The target is FAD assembly factor SdhE from Gammaproteobacteria.

Target sequence: MSIRPEPSKLRWRCRRGTKELDTLTERYLDDHYAAASLAEQCAFAQLLELQDPELYKILTREHVPDDALVKSIVEKINQT

Starting nanobody, numbered sequentially along the chain: DVQLVESGGGLVQAGGSLRLSCAASGFTFSKSSMYWGRQAPGKGREWVSGIISKSGLLAYASSVKGRFTISRDNAKNTLYLQMNNLKPEDTALYYCVKWDIKFDSSYSSFYADKYWGQGTQVTVSS

Structure prediction before any mutation:
Amino acid sequence: MSIRPEPSKLRWRCRRGTKELDTLTERYLDDHYAAASLAEQCAFAQLLELQDPELYKILTREHVPDDALVKSIVEKINQT
Amino acid sequence: DVQLVESGGGLVQAGGSLRLSCAASGFTFSKSSMYWGRQAPGKGREWVSGIISKSGLLAYASSVKGRFTISRDNAKNTLYLQMNNLKPEDTALYYCVKWDIKFDSSYSSFYADKYWGQGTQVTVSS
């Protein structure tokens, strides 16, 4: 029984075959995921279920939903 | 219309069990991520457990690990939380939560499709 969405399963979903998406999603998983709230962790897991064009637009700030959890993830991903 | 109606709360002694139910309508239940949250007296809301839609990944707060089990019955459009070995610190108003990221083609934009139920009270006496 997992305490949070299992990082190893999420890492598999970060490998989308697009260098930019792989880099952005894996960076969040490496640098921010463990310290995030359960809500944010679940939000990240759900973002990884989006199709690549949709995910790309969100993570590069083209179309960011007005939602605190998604905004927090996008901010953290783009810090580095 | 999205509706989330919680039930199954009540007063129980420490060590006891309750099963919460959330009757859902107005959306494709099997394709949505579903969560349980709670708010204890004098505290903010916290997320307790979740099922991530397509992946099927389960999540639990560390405070409830091994005691709570989230499940869903897609045929009945119902989300469950089995709570065992209840403690006084589990006393809270428990909410069913739907949270999905969606694309609205009418406005060509992404939005968070988020709904909370009214909640069901769980009170654990020592």
């Amino acid at each position: 029984m997992s305490i949070r969405p299992e990082p190893s399963k999420l890492r598999w979903r970060c490998r989308r075959g697009t260098k930019e998406l792989d880099t952005l999603t894996e960076r969040y998983l490496d640098d921010h995921y463990a310290a995030a709230s359960l809500a944010e962790q679940c939000a990240f897991a759900q973002l990884l279920e989006l199709q690549d064009p949709e995910l790309y637009k969100i993570l590069t700030r083209e179309h960011v939903p007005d939602d605190a959890l998604v905004k927090s993830i996008v901010e953290k991903i783009n810090q580095t | 219309d999205v509706q989330l109606v919680e039930s199954g709360g009540g007063l129980v002694q420490a060590g006891g069990s309750l099963r919460l139910s959330c009757a859902a309508s107005g959306f494709t239940f099997s394709k949505s991520s579903m969560y349980w949250g709670r708010q204890a007296p004098g505290k903010g809301r916290e997320w307790v457990s979740g099922i991530i839609s397509k992946s099927g990944l389960l999540a639990y707060a560390s405070s409830v690990k091994g005691r709570f089990t989230i499940s869903r019955d897609n045929a009945k459009n119902t989300l469950y939380l089995q709570m065992n070995n209840l403690k006084p610190e589990d006393t809270a108003l428990y909410y069913c939560v739907k949270w999905d990221i969606k694309f609205d083609s009418s406005y060509s934009s992404f939005y968070a499709d988020k709904y909370w139920g009214q909640g069901t009270q769980v009170t654990v006496s020592s």

The structures here are computed, so every effect on binding is a prediction rather than a measurement.

The first mutant changes the binder's tryptophan 99 to glutamine, and is predicted to impair binding severely. In CDR3, Trp99 lies against the target's Ala43, Gln46, Asp67, Leu69 and Val70, hydrogen bonding to Asp67 and, through its backbone, to Gln46. With glutamine, the model finds no reliable placement for the binder. A flexible amide probably cannot replace the broad ring on this largely nonpolar patch.

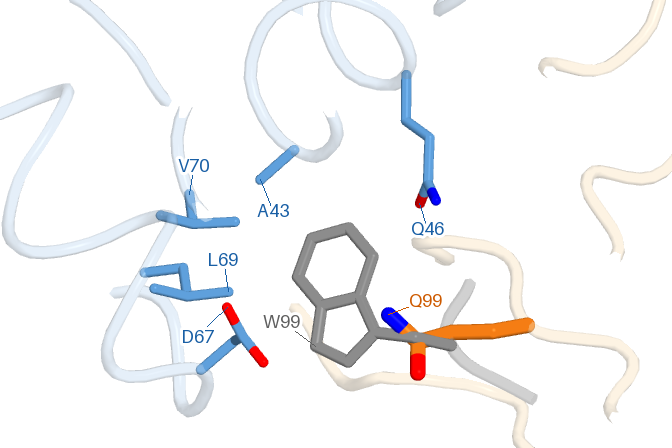
Tryptophan 99 to glutamine, with the old side chain gray, the new one orange and the target's Ala43, Gln46, Asp67, Leu69 and Val70 blue. Only one of the repeated predictions is pictured each time, with dashes for its possible hydrogen bonds; some don't hold up in repeat predictions, and the text doesn't count them.

Changing lysine 114 to asparagine, also in CDR3, is expected to help. Lys114 forms a salt bridge with the target's Asp67, whereas asparagine makes no lasting contact with the target. The contacts do not explain the gain, though exposed salt bridges often contribute little. This mutant becomes the parent sequence.

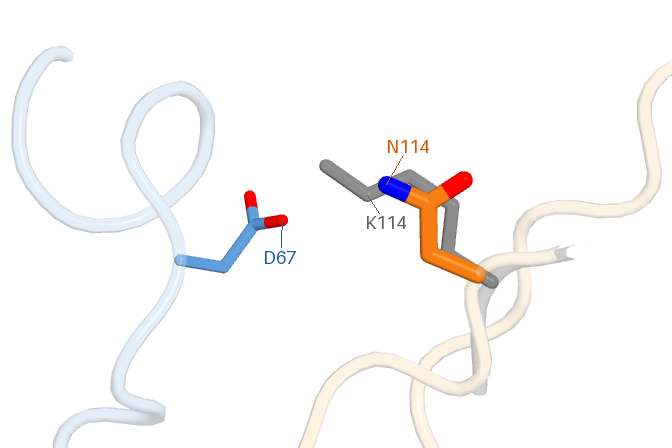
Lysine 114 to asparagine, beside the target's Asp67.

Nearby, alanine 112 to threonine is predicted to improve binding. Alanine touches only the target's Asp67. Threonine keeps that contact, adds a hydrogen bond to it and reaches the target's Pro65. Its hydroxyl and methyl groups seem well matched to a loop offering a carboxylate near a nonpolar ring. The edit is carried forward.

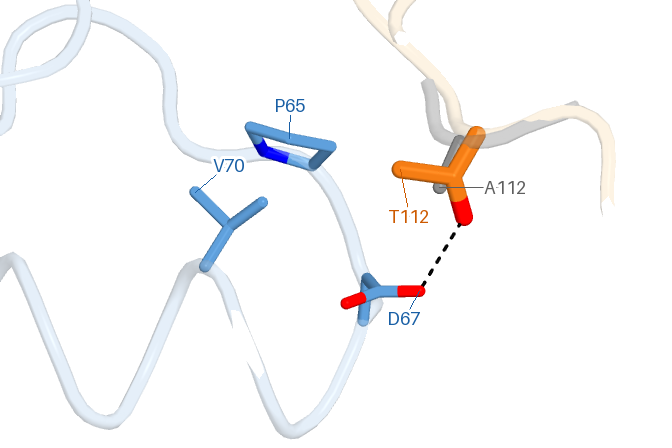
Alanine 112 to threonine, with the target's Pro65, Asp67 and Val70.

With threonine 112 to asparagine, the binder is far less likely to bind, by the model. Asparagine still touches the target's Asp67 but loses the hydrogen bond and the Pro65 contact. Polarity alone appears insufficient, and threonine's compact, branched shape may be what positions its hydroxyl. Thr112 stays.

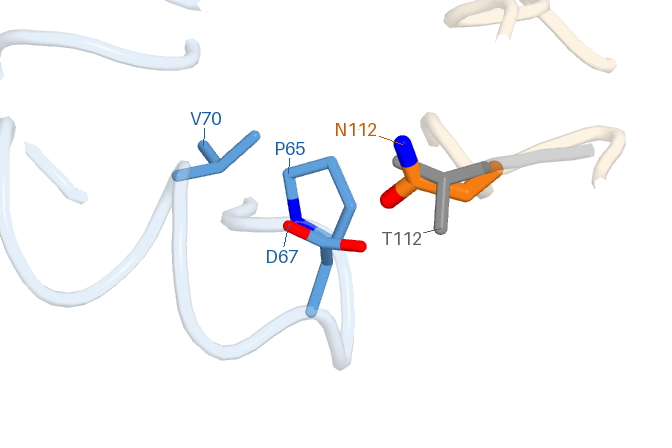
Threonine 112 to asparagine, near the target's Pro65, Asp67 and Val70.

In CDR2, leucine 57 to aspartate is predicted to be tolerated, with no clear gain. Leucine rests against the target's Lys9, while aspartate forms salt bridges with Lys9 and Arg13. The charge suits this basic helix, but the cost of stripping water from charged groups may cancel the benefit. The parent sequence keeps leucine.

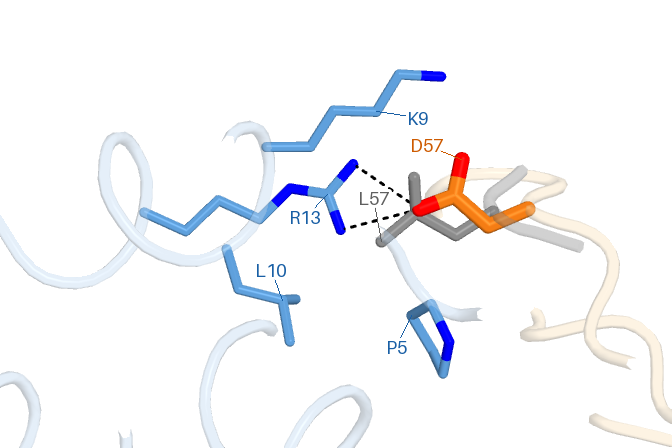
Leucine 57 to aspartate, facing the target's Pro5, Lys9, Leu10 and Arg13.

Serine 109 to threonine, in CDR3, is expected neither to help nor to hurt. Both side chains lie against the target's His63, and the extra methyl group finds no new partner. The parent sequence is unchanged.

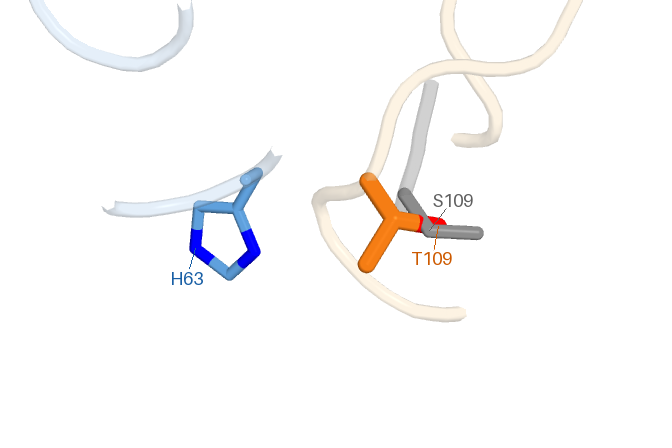
Serine 109 to threonine, next to the target's His63.

Predicted binding is about the same when leucine 58 changes to phenylalanine. Either way, this CDR2 residue only grazes the target's Arg4 and Pro5, so a larger hydrophobic side chain presumably has little to cover. Leu58 remains.

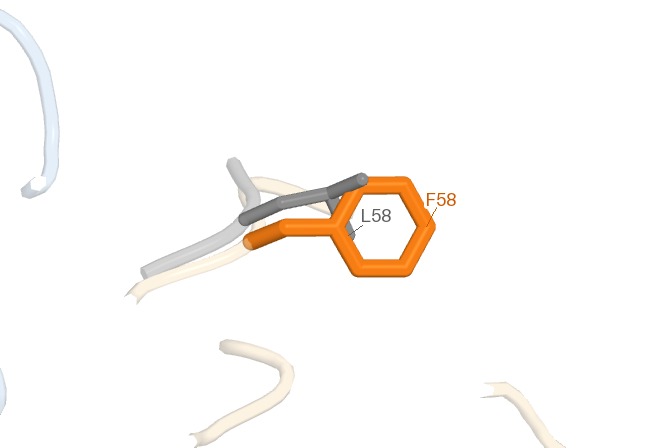
Leucine 58 to phenylalanine, with no target residue near enough to draw.

The next mutant combines serine 53 to lysine with serine 109 to threonine, and is predicted to be advantageous. In CDR2, Ser53 hydrogen bonds to the target's Glu49, while lysine only brushes Gln46 and Glu49. Position 109 keeps its contact with the target's His63. Since Thr109 alone makes little difference, the gain probably comes from Lys53 or from the pairing. Longer-range attraction to Glu49 is plausible, although no salt bridge appears. Both edits enter the parent sequence.

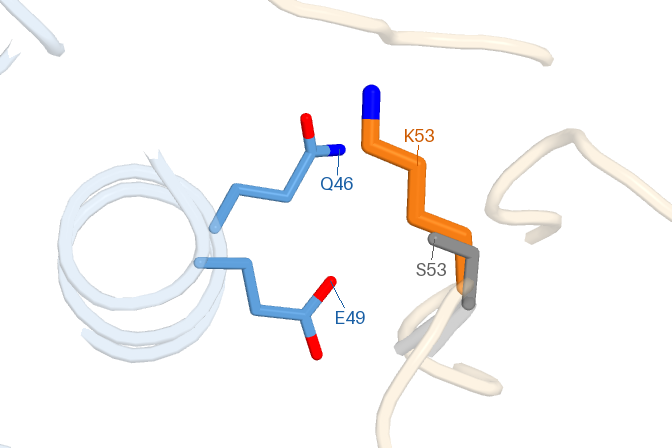
Serine 53 to lysine, near the target's Gln46 and Glu49.

Together, aspartate 100 to threonine and tyrosine 111 to phenylalanine are expected to hurt badly. These CDR3 residues have only marginal contact with the target, Asp100 with Gln46 and Tyr111 with Pro65, yet the mutant yields no dependable model of the complex. They may support the loop's shape, but neither edit can be blamed individually. Both are dropped.

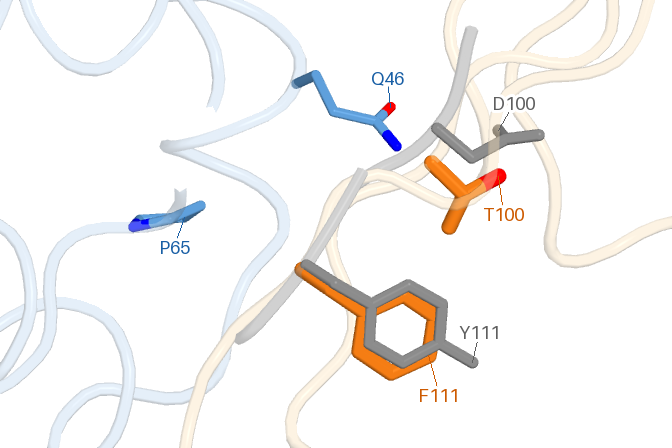
Aspartate 100 to threonine and tyrosine 111 to phenylalanine, with the target's Gln46 and Pro65.

Lysine 53 to tyrosine makes the binder less likely to bind, by the model. Lysine skims the target's Gln46 and Glu49, and tyrosine skims only Glu49. The binder's Leu57 gains contact with the target's Pro5, without making up the loss. A benefit from positive charge near Glu49 would fit lysine outperforming both serine and tyrosine. Lys53 is retained.

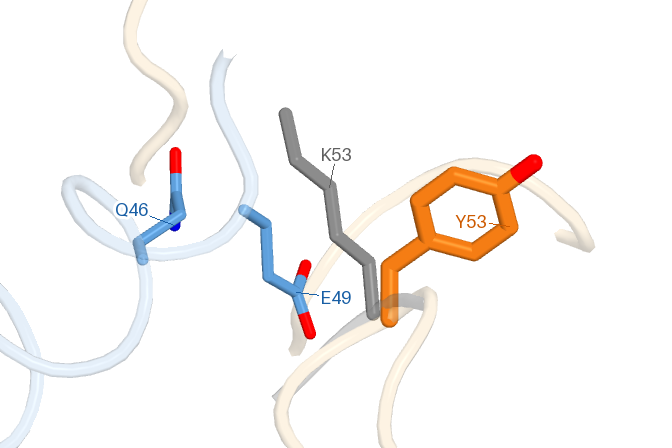
Lysine 53 to tyrosine, beside the target's Gln46 and Glu49.

Back in CDR3, phenylalanine 110 to histidine is predicted to impair binding. Phe110 nestles among the target's Glu54, Lys57, Ile58, His63 and Pro65, with its backbone hydrogen bonded to His63. Histidine loses Lys57 and His63, although the binder's Ser108 picks up a hydrogen bond to Lys57. The smaller, more polar ring likely fills this site less well, and Phe110 stays.

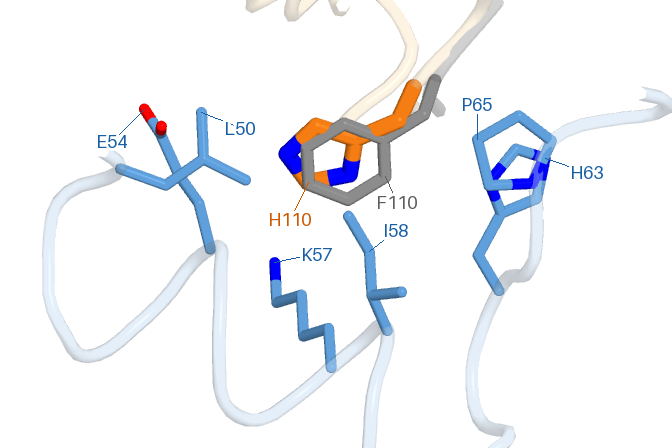
Phenylalanine 110 to histidine, among the target's Leu50, Glu54, Lys57, Ile58, His63 and Pro65.

In CDR1, serine 33 to threonine is predicted to be highly damaging. Threonine preserves the hydrogen bond to the target's Gln46, but other binder residues suffer: Tyr35 loses its own hydrogen bond to Gln46, Ile52 parts from Gln46, and Trp47 parts from the target's Cys42. The binder's Lys53 does settle against the target's Glu49. The added methyl group probably crowds a tightly fitted cluster, so the parent sequence keeps serine.

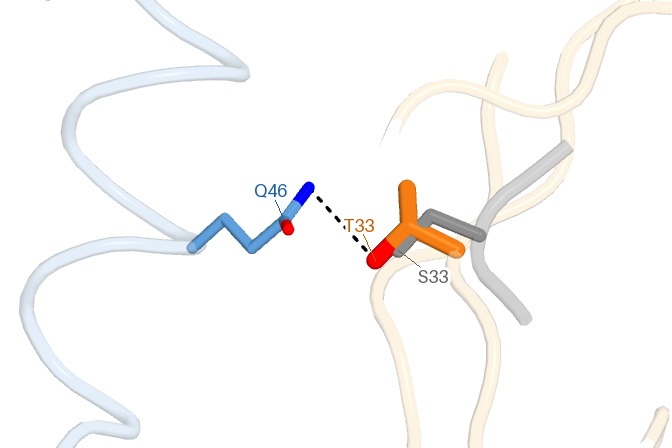
Serine 33 to threonine, at the target's Gln46.

Pairing phenylalanine 110 to tyrosine with tyrosine 111 to glutamate is expected to hurt. Tyr110 retains the target's Glu54 and Ile58 and gains Leu50, but loses Lys57, His63 and Pro65, along with the backbone hydrogen bond. Glu111 stays peripheral, near the target's Pro65 and Asp66. The binder's Ile101 trades the target's Val70 for Leu50, and its Ile52 leaves Gln46. The new hydroxyl may displace the ring, or the new charge may be repelled by Asp66; this mutant cannot separate the two. Neither edit is kept.

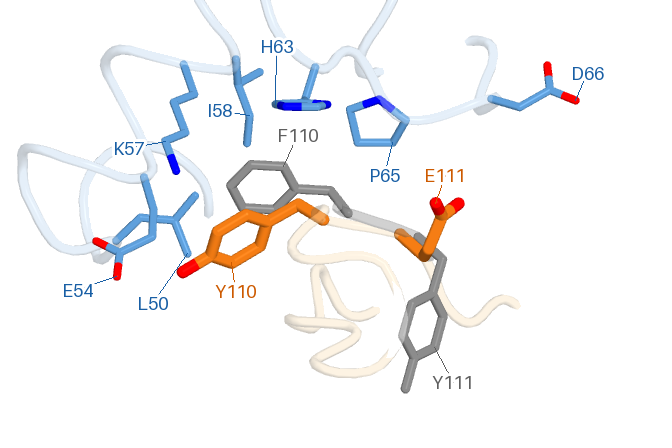
Phenylalanine 110 to tyrosine and tyrosine 111 to glutamate, with target residues including Leu50, Glu54, Ile58, His63, Pro65 and Asp66.

A mutant carrying tyrosine 35 to lysine and isoleucine 52 to alanine is much less likely to bind, by the model. Tyr35 in CDR1 touches the target's Cys42 and hydrogen bonds to Gln46, while Ile52 in CDR2 covers Cys42, Ala45 and Gln46. After the edits, no convincing bound arrangement emerges. Adding charge and removing nonpolar bulk could each disrupt this helix contact, and both edits are discarded.

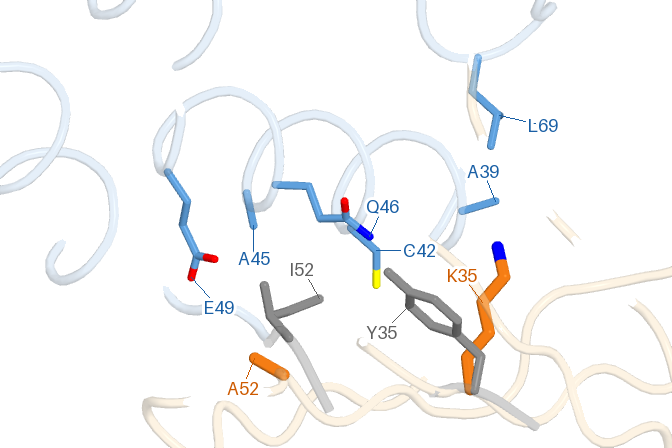
Tyrosine 35 to lysine and isoleucine 52 to alanine, laid onto the parent sequence's pose beside the target's Cys42, Ala45 and Gln46.

Isoleucine 52 to glutamine is predicted to be damaging. Glutamine still touches the target's Ala45 and hydrogen bonds to the backbone of Cys42, but no longer rests on Gln46, which also loses its hydrogen bond with the binder's Ser33. Elsewhere, the binder's Lys54 bonds to the backbone of the target's Glu49, and its Ala59 meets the target's Arg4. These gains apparently cannot replace isoleucine's nonpolar fit, so Ile52 remains.

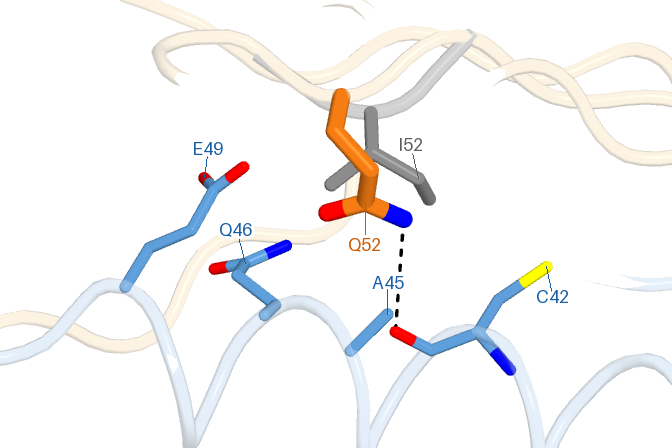
Isoleucine 52 to glutamine, against the target's Cys42, Ala45, Gln46 and Glu49.

Combining phenylalanine 110 to histidine with threonine 112 to alanine is expected to hurt greatly. His110 touches the target's Ile58, His63, Pro65 and Val70, but gives up Glu54, Lys57 and the backbone bond to His63. Ala112 loses Pro65 and the hydrogen bond to the target's Asp67. The binder's Phe103 and Ser108 now engage His63, while its Thr109 lets go. The predicted loss exceeds that for His110 alone, consistent with the earlier preference for threonine at 112. The parent sequence stands.

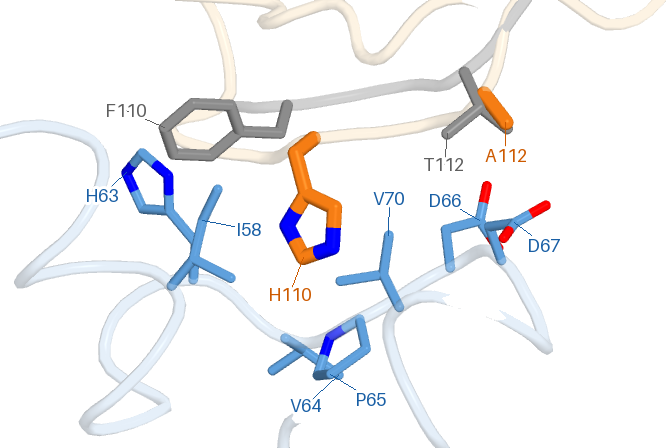
Phenylalanine 110 to histidine and threonine 112 to alanine, with target residues including Ile58, His63, Pro65, Asp67 and Val70.

The best design overall carries serine 53 to lysine, serine 109 to threonine, alanine 112 to threonine and lysine 114 to asparagine. It is far more likely to bind than the starting nanobody, by the model, and its interface is predicted with confidence.

Final sequence: DVQLVESGGGLVQAGGSLRLSCAASGFTFSKSSMYWGRQAPGKGREWVSGIIKKSGLLAYASSVKGRFTISRDNAKNTLYLQMNNLKPEDTALYYCVKWDIKFDSSYSTFYTDNYWGQGTQVTVSS

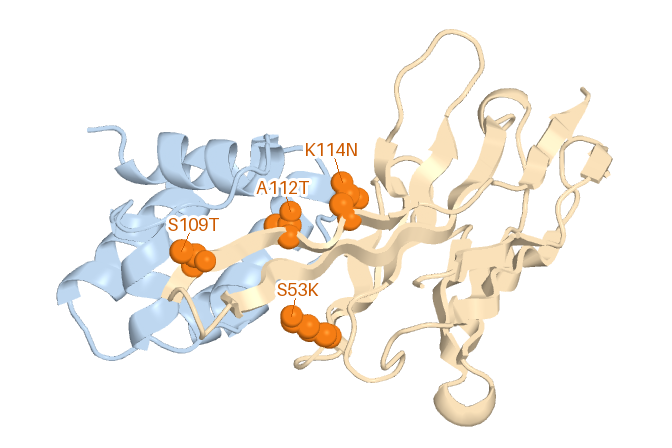
The whole final complex, with the target pale blue, the binder pale orange and side chains that differ from the start as orange spheres.

For this target, the predictions favor a close fit around the helix bearing Cys42 and Gln46. On the binder, that means a small Ser33, an aromatic hydrogen-bonding Tyr35, a nonpolar Ile52 and the broad ring of Trp99, with Trp47 and Ile101 supplying further contacts, though these go untested. Toward the target's loop from His63 to Asp67, they favor phenylalanine at binder position 110 and threonine at 112, with asparagine over lysine at 114. Near the target's Glu49, which the binder's Lys54 and Ser55 hold through hydrogen bonds, lysine is preferred at 53. Binder positions 57, 58 and 109 tolerate the alternatives tried.

The predictions argue against extra bulk at 33, polar replacements at 52, 99 and 110, and changing Asp100 and Tyr111 together. They also suggest that a new salt bridge or hydrogen bond is no assurance of a gain, especially when it displaces well-fitted nonpolar contacts.